Nanobody mutations against spermatogenesis-associated protein 4

Target sequence: MLPREVLKWLQSLDLSLPIRNTRRDFSNGYLIAEIFSWYYPKEIQMHSFDNGTSIETKTGNWSIITRFFQRQEFVIPREEIEGTIHCKPAAAQLLVQRIYAILTNRK

Starting nanobody: QVQLVESGGGLVQSGDSLRLSCTASGRTSGIGFMGWYRQAPGKRRELVADITNQGVIDYADSVKGRFTISRDNTKDTVYLQMNSLKPEDTAVYYCNAFDLSTMEKYWGKGTQVTVSS

Here is the predicted structure of the unmutated complex.
Amino acid sequence: MLPREVLKWLQSLDLSLPIRNTRRDFSNGYLIAEIFSWYYPKEIQMHSFDNGTSIETKTGNWSIITRFFQRQEFVIPREEIEGTIHCKPAAAQLLVQRIYAILTNRK
Amino acid sequence: QVQLVESGGGLVQSGDSLRLSCTASGRTSGIGFMGWYRQAPGKRRELVADITNQGVIDYADSVKGRFTISRDNTKDTVYLQMNSLKPEDTAVYYCNAFDLSTMEKYWGKGTQVTVSS
């Protein structure tokens, strides 16, 4: 379950899709990309992402996201990314909390 | 797990063109993006260009308009067309691939490009 302050932050971004199941809804990377597009609109442009569930879609979205993470030198544990892609328990919750800290504390 | 083989480097004159290629082999199904880095003597390795499995391309500012990256989806091969070469393009060019399923980077052995004035 996401902390209340993280949920308020996510709501403030007016994301295009509801978050009903954190584990499932972040798995394809589309919402992760949308969060970063608010902060890095030159680097992350949503027309490059697809909101689908196929492995090809997930791989494409996460390829762009991980390339961006490497360019920004964000330190994100591989387990959080891999676990989110594969819908492992708690992985997306941890990843989103880390992204919150990066984007609100270390601009 | 993934092996990258570059080809196409060489010695050319300023203003000439070269085409590099890099073929991935082994467990390639998880590769999310491939690209090219270069390292000149005494300098850090720098990105030249990369391309995702969905065709999203990025270039270093120093090569925009002169270099073109492309990918052959059927052969796990990326190409770098280098036009209007300058002496400052002289470097070892390394192919790079990132496997999204293992979160690992792979590098080729590099191919030398030398541009004489």

The site was a helical surface of spermatogenesis-associated protein 4, running from target Thr59 to Arg71 and extending toward Arg78 and Ile85. The nanobody's CDR1 lay against target Ser63, CDR2 met Ile64, Arg67 and Arg71, and CDR3 covered Trp62, Thr66, Gln70 and Arg78. All structures and binding outcomes were computed, not measured. Numbering is sequential along each chain, not by an antibody scheme. Each round mutated the reference, meaning the best nanobody so far.

In round 1, p.Phe33Met/p.Asp50Asn/p.Leu100Lys was predicted to bind far worse, and no reliable pose emerged. The mutations removed the charge that paired with target Arg67 and Arg71, took a ring off Ser63 and Arg67, and put lysine where leucine had met Trp62 and Ile85. Any of these could have hurt.

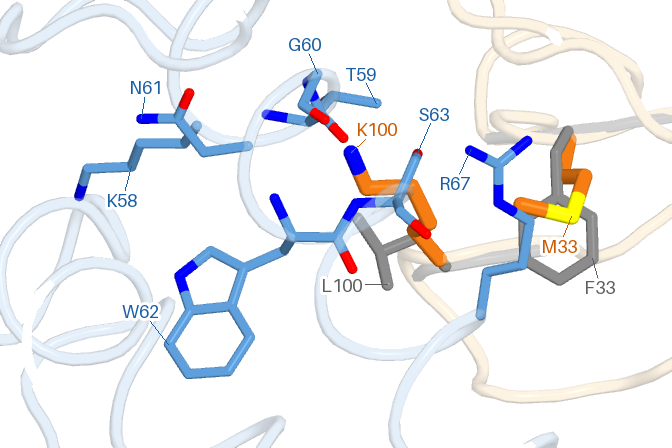
Mutations p.Leu100Lys/p.Phe33Met, overlaid on the earlier pose near target Trp62, Ser63 and Arg67, with old side chains gray, new ones orange and target residues blue. Only one of the repeated predictions is pictured each time, with dashes for its possible hydrogen bonds; a bond that most other predictions lack is treated as absent in the text.

With p.Asn53Ser/p.Gln54Arg/p.Asp58Asn/p.Lys105Asp in round 2, predicted affinity decreased and the placement was uncertain. Binder Gln54 had hydrogen-bonded to the backbone of target Glu56, Asp58 had paired with target Arg71, and Lys105 had rested on target Gln70.

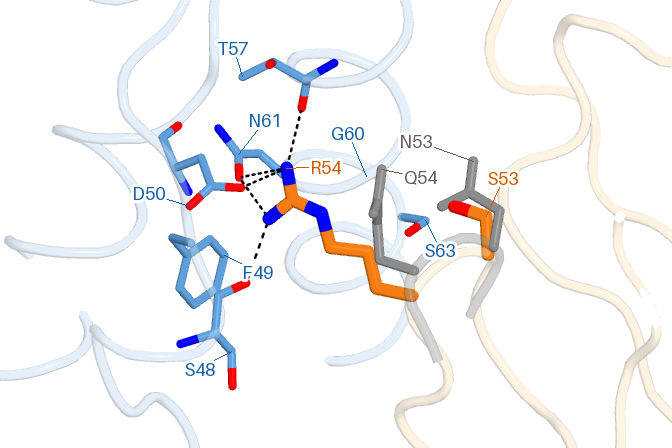
Mutations p.Gln54Arg/p.Asn53Ser near target Thr57, Gly60 and Ser63.

Round 3 tried p.Thr52Glu/p.Asn53His/p.Val56Lys/p.Phe98Leu, and predicted affinity decreased sharply, leaving no dependable pose. Charges replaced the small side chains on target Ser63 and Ile64, where burying them would probably be costly. The ring against target Gln70 was also removed.

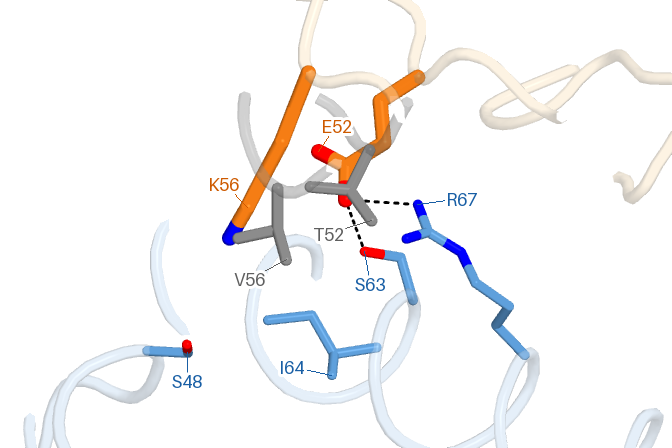
Mutations p.Thr52Glu/p.Val56Lys near target Ser63, Ile64 and Arg67.

Round 4's p.Asp50Asn/p.Phe98Met/p.Leu100Phe was predicted to bind much worse and could not be placed reliably. Position 50 again lost its charge, while phenylalanine may have been too bulky for the leucine's spot by target Trp62 and Thr66.

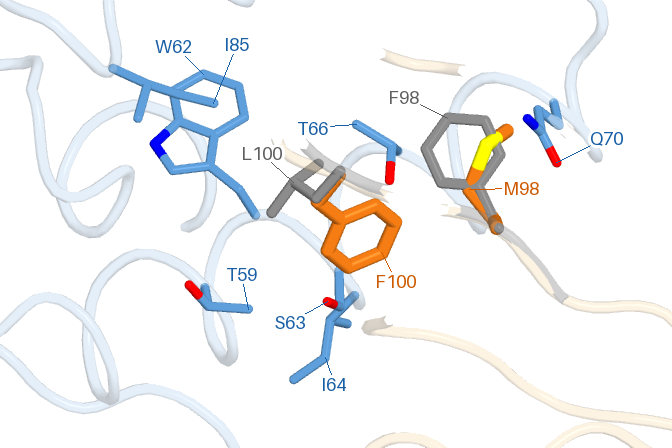
Mutations p.Leu100Phe/p.Phe98Met, overlaid on the earlier pose near target Trp62, Thr66 and Gln70.

In round 5, p.Thr52Val/p.Asp58Tyr/p.Thr102Asp was predicted to bind far better and became the reference. Binder Val52 reached target Ile64 and Arg67, in addition to the Ser63 that threonine had touched. Tyr58 traded a salt bridge with target Arg71 for packing against it, and binder Asp50 also lost its bridge to that arginine. Asp102 kept the backbone hydrogen bond to target Arg78, which gained a salt bridge from binder Glu104. Nonpolar packing and extra negative charge near Arg78 may both have helped, but no mutation was isolated.

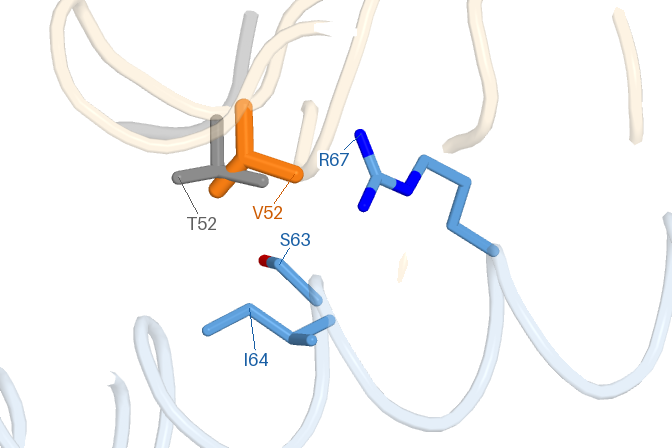
Mutation p.Thr52Val beside target Ser63, Ile64 and Arg67.

Predicted affinity decreased steeply with p.Val52Thr/p.Val56Ile/p.Ile57Ala/p.Asp102Thr in round 6. Ile56 made a backbone hydrogen bond to target Arg67 but lost valine's packing on Ile64, and binder Leu47 met target Arg71. The restored threonines kept the reference's contacts, so any cost there, perhaps from added polarity at 52 or lost charge at 102, was not apparent from contacts alone.

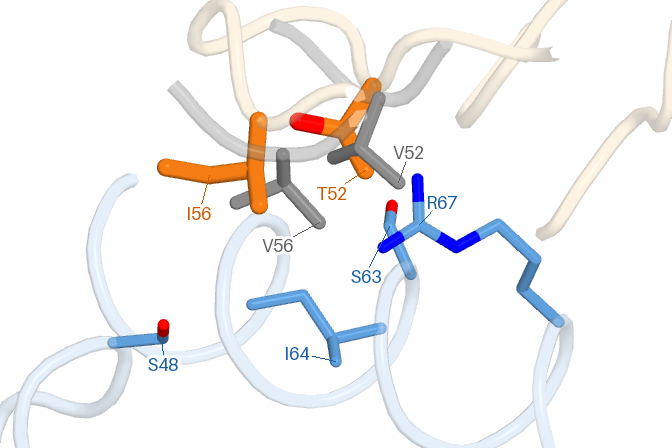
Mutations p.Val52Thr/p.Val56Ile near target Ser63, Ile64 and Arg67.

Round 7 introduced p.Phe33Trp/p.Asp50Glu/p.Lys105Asn, which was predicted to bind far worse. Two side chains on target Arg67 grew larger, and the lysine on target Gln70 became shorter and neutral. Without a trustworthy pose, the cause remained unclear.

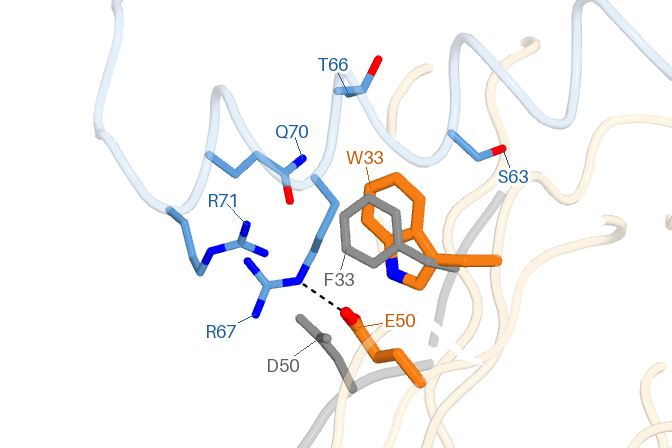
Mutations p.Phe33Trp/p.Asp50Glu near target Ser63, Arg67 and Gln70.

For p.Asp50Asn/p.Val56Met/p.Ile57Trp/p.Asp102Ser in round 8, the decrease in predicted affinity was large and the pose unresolved. Acids at target Arg67 and Arg78 were neutralized, and bulk was added beside Ile64, both plausible liabilities.

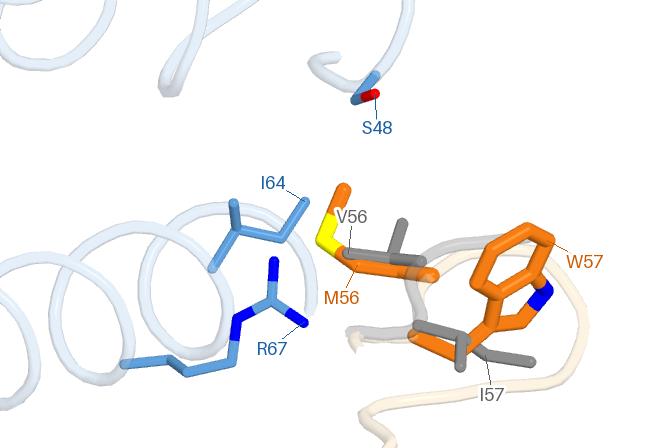
Mutations p.Val56Met/p.Ile57Trp, overlaid on the earlier pose near target Ser48, Ile64 and Arg67.

In round 9, with p.Phe33Trp/p.Asp50Glu/p.Asn53Ala/p.Gln54Pro, predicted affinity increased, and this variant became the reference. Where phenylalanine had packed only on target Arg67, Trp33 spanned Ser63, Thr66, Arg67 and Gln70. Binder Trp33 and Val52 made backbone hydrogen bonds to target Ser63, replacing one from binder Gly32. Glu50 retained the salt bridge to target Arg67. Ala53 settled on target Gly60 and Ile64, where asparagine had made no lasting contact, while Pro54, like the glutamine it replaced, made none. Round 7 had shared the first two mutations, so the difference lay in the changes at 53 and 54, in keeping Lys105, or both.

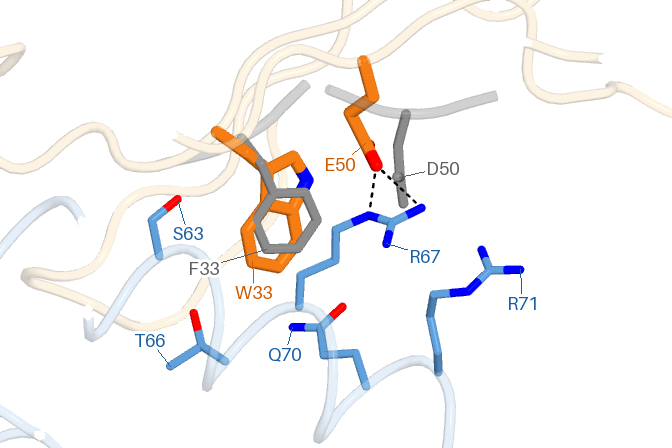
Mutations p.Phe33Trp/p.Asp50Glu beside target Ser63, Thr66, Arg67 and Gln70.

Round 10's p.Val52Pro/p.Leu100Met/p.Asp102Glu/p.Met103Gln was predicted to bind much worse, with no settled pose. Proline lacks a backbone NH and may have disrupted position 52's bond to target Ser63. Glutamine brought polarity to methionine's contact with target Thr66, Arg78 and Ile81.

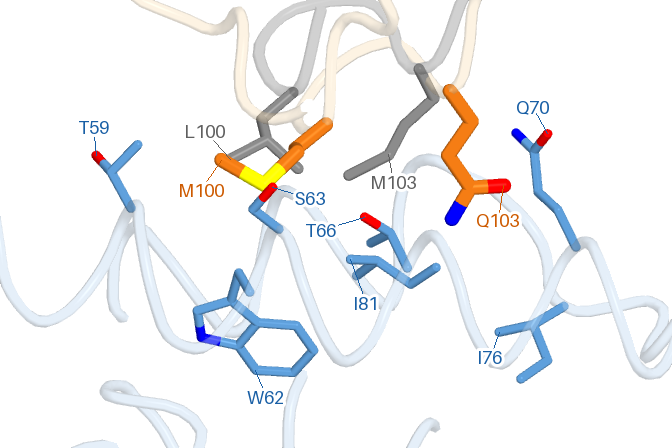
Mutations p.Leu100Met/p.Met103Gln, overlaid on the earlier pose near target Trp62, Thr66 and Ile81.

In round 11, p.Ala53Pro/p.Leu100Ile/p.Lys105Met greatly decreased predicted affinity. Pro53 only grazed target Gly60 and Ile64, and Ile100 kept target Trp62 and Ser63 but lost Thr59 and Thr66. Both backbone bonds to Ser63 disappeared, as did binder Val52's packing on target Arg67. Position 105 remained marginal. Proline's rigidity or isoleucine's earlier branching may have loosened the fit.

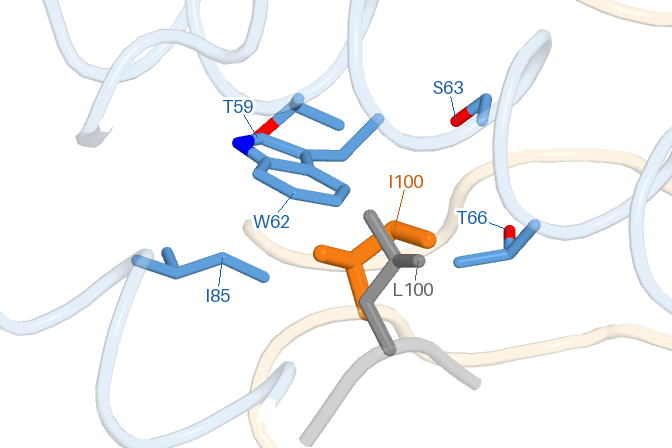
Mutation p.Leu100Ile near target Thr59, Trp62, Ser63 and Thr66.

Round 12 tested p.Gly32Ile/p.Val56Phe/p.Leu100Ile/p.Ser101Ala, which was predicted to bind far worse and lacked a credible pose. Besides repeating isoleucine at 100, it added bulk beside target Ser63 and Ile64, where room may have been limited.

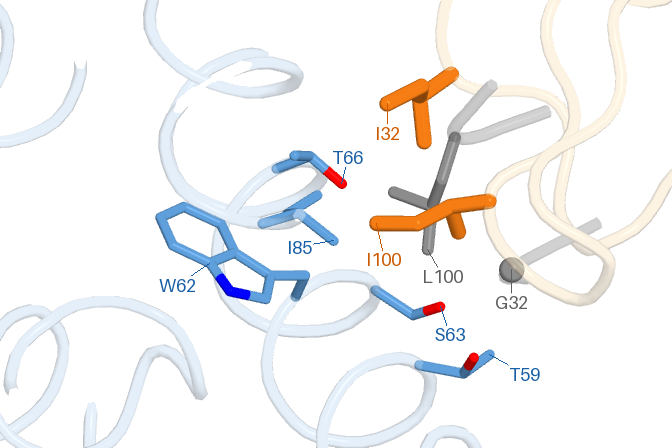
Mutations p.Leu100Ile/p.Gly32Ile near target Thr59, Trp62 and Ser63.

A large decrease in predicted affinity followed p.Gly32Ile/p.Ala53Phe/p.Tyr58Met in round 13, and the placement was unreliable. Phenylalanine may have crowded alanine's close approach to target Gly60 and Ile64. Methionine removed the ring that by then lay on target Arg67.

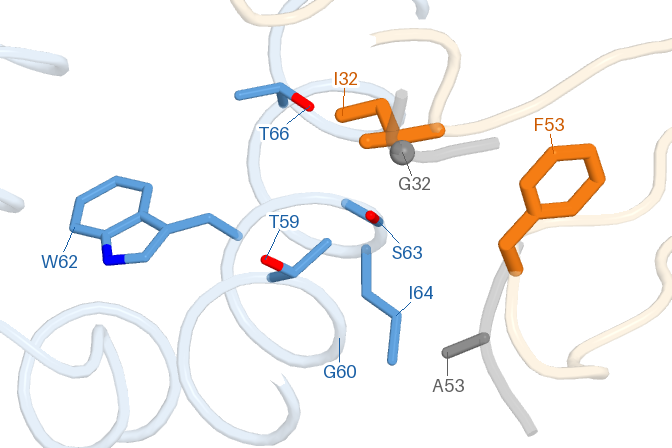
Mutations p.Ala53Phe/p.Gly32Ile near target Gly60, Ser63 and Ile64.

In round 14, p.Glu50Pro/p.Val56Gly/p.Tyr58His/p.Ser101Leu was predicted to bind much worse, again without a dependable pose. It removed the acid paired with target Arg67 and the side chain on Ile64. Proline may also have distorted the binder's strand at 50.

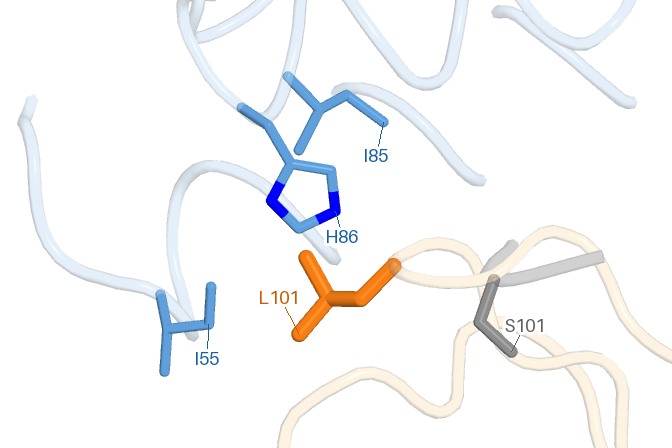
Mutation p.Ser101Leu near target Ile55, Ile85 and His86.

With p.Ile31Phe/p.Gly32Leu/p.Glu50Asp/p.Val56Ile in round 15, predicted affinity decreased markedly and the pose was undetermined. Two CDR1 residues that had only brushed target Thr59 and Ser63 grew larger. Aspartate had paired with target Arg67 in earlier references, so the shorter acid was not an obvious culprit.

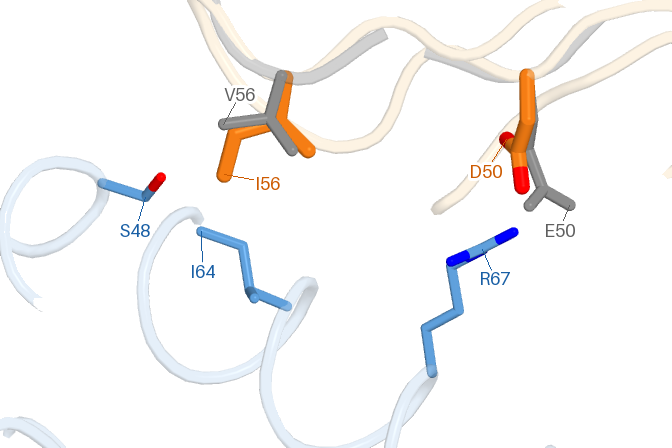
Mutations p.Val56Ile/p.Glu50Asp, overlaid on the earlier pose near target Ser48, Ile64 and Arg67.

Round 16 brought p.Gly32Asn/p.Val52Ser/p.Tyr58Glu/p.Met103Asn, predicted to bind far worse, with no convincing placement. Polar side chains replaced three that had packed against target Ile64, Arg67 or Ile81. Any attraction between the new glutamate and the target's arginines apparently failed to compensate.

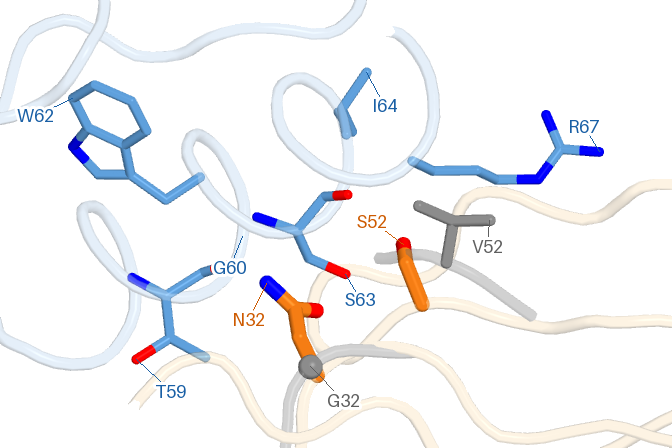
Mutations p.Val52Ser/p.Gly32Asn, overlaid on the earlier pose near target Ser63, Ile64 and Arg67.

Predicted affinity decreased heavily for p.Ile31Leu/p.Trp33Ser/p.Glu50Asp in round 17, and no firm pose was found. Serine could hardly cover tryptophan's footprint from target Ser63 to Gln70, making it the likeliest cause, although it was not tested alone.

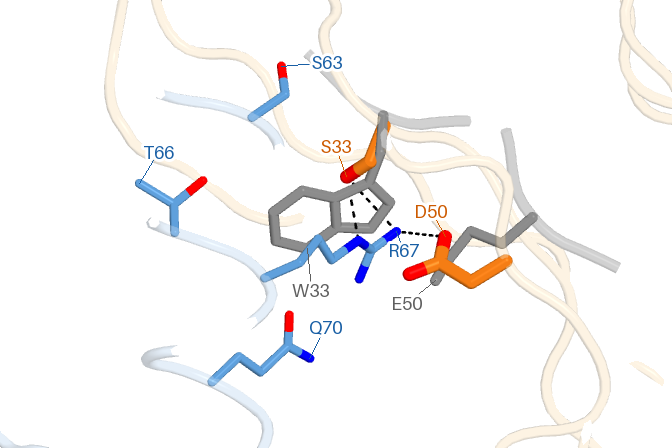
Mutations p.Trp33Ser/p.Glu50Asp near target Ser63, Thr66, Arg67 and Gln70.

In round 18, p.Gly32Lys/p.Tyr58Phe/p.Asp102Glu was predicted to bind much worse and gave no reliable pose. The changes at target Arg67 and Arg78 were conservative. Lysine beside target Ser63 was more drastic and may have lacked room, though glycine's few contacts did not establish this.

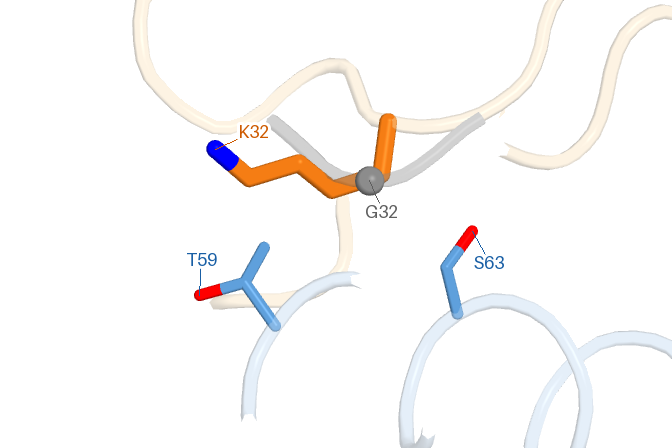
Mutation p.Gly32Lys near target Thr59 and Ser63.

The best design was that of round 9, carrying p.Phe33Trp/p.Asp50Glu/p.Thr52Val/p.Asn53Ala/p.Gln54Pro/p.Asp58Tyr/p.Thr102Asp. It was predicted to bind far better than the starting nanobody, with moderate confidence in the modelled interface.

Final nanobody: QVQLVESGGGLVQSGDSLRLSCTASGRTSGIGWMGWYRQAPGKRRELVAEIVAPGVIYYADSVKGRFTISRDNTKDTVYLQMNSLKPEDTAVYYCNAFDLSDMEKYWGKGTQVTVSS

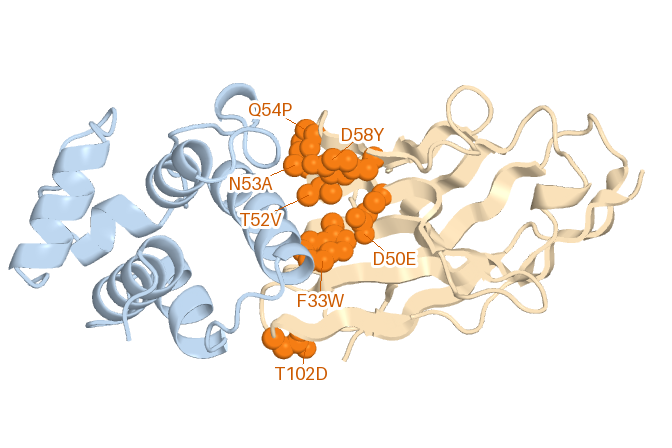
The final complex, with the target pale blue, the binder pale orange and side chains differing from the start as orange spheres.

The predictions favored surrounding target Arg67 with an acid at binder position 50 and aromatic rings at 33 and 58, with Trp33 also covering the helix from Ser63 to Gln70. They favored small nonpolar residues, Val52, Ala53 and Val56, around target Gly60 and Ile64, along with backbone hydrogen bonds to Ser63. In CDR3, the preferred arrangement placed Phe98 on target Thr66 and Gln70, Leu100 by Trp62, Asp102 at Arg78 and Met103 on Ile81.

Because mutations always came in groups, these preferences are inferences. The predictions argued against removing the acid at 50, replacing Gly32 or Leu100, adding bulk at 53 or 56, and putting polar or charged side chains at 52, 56 or 103.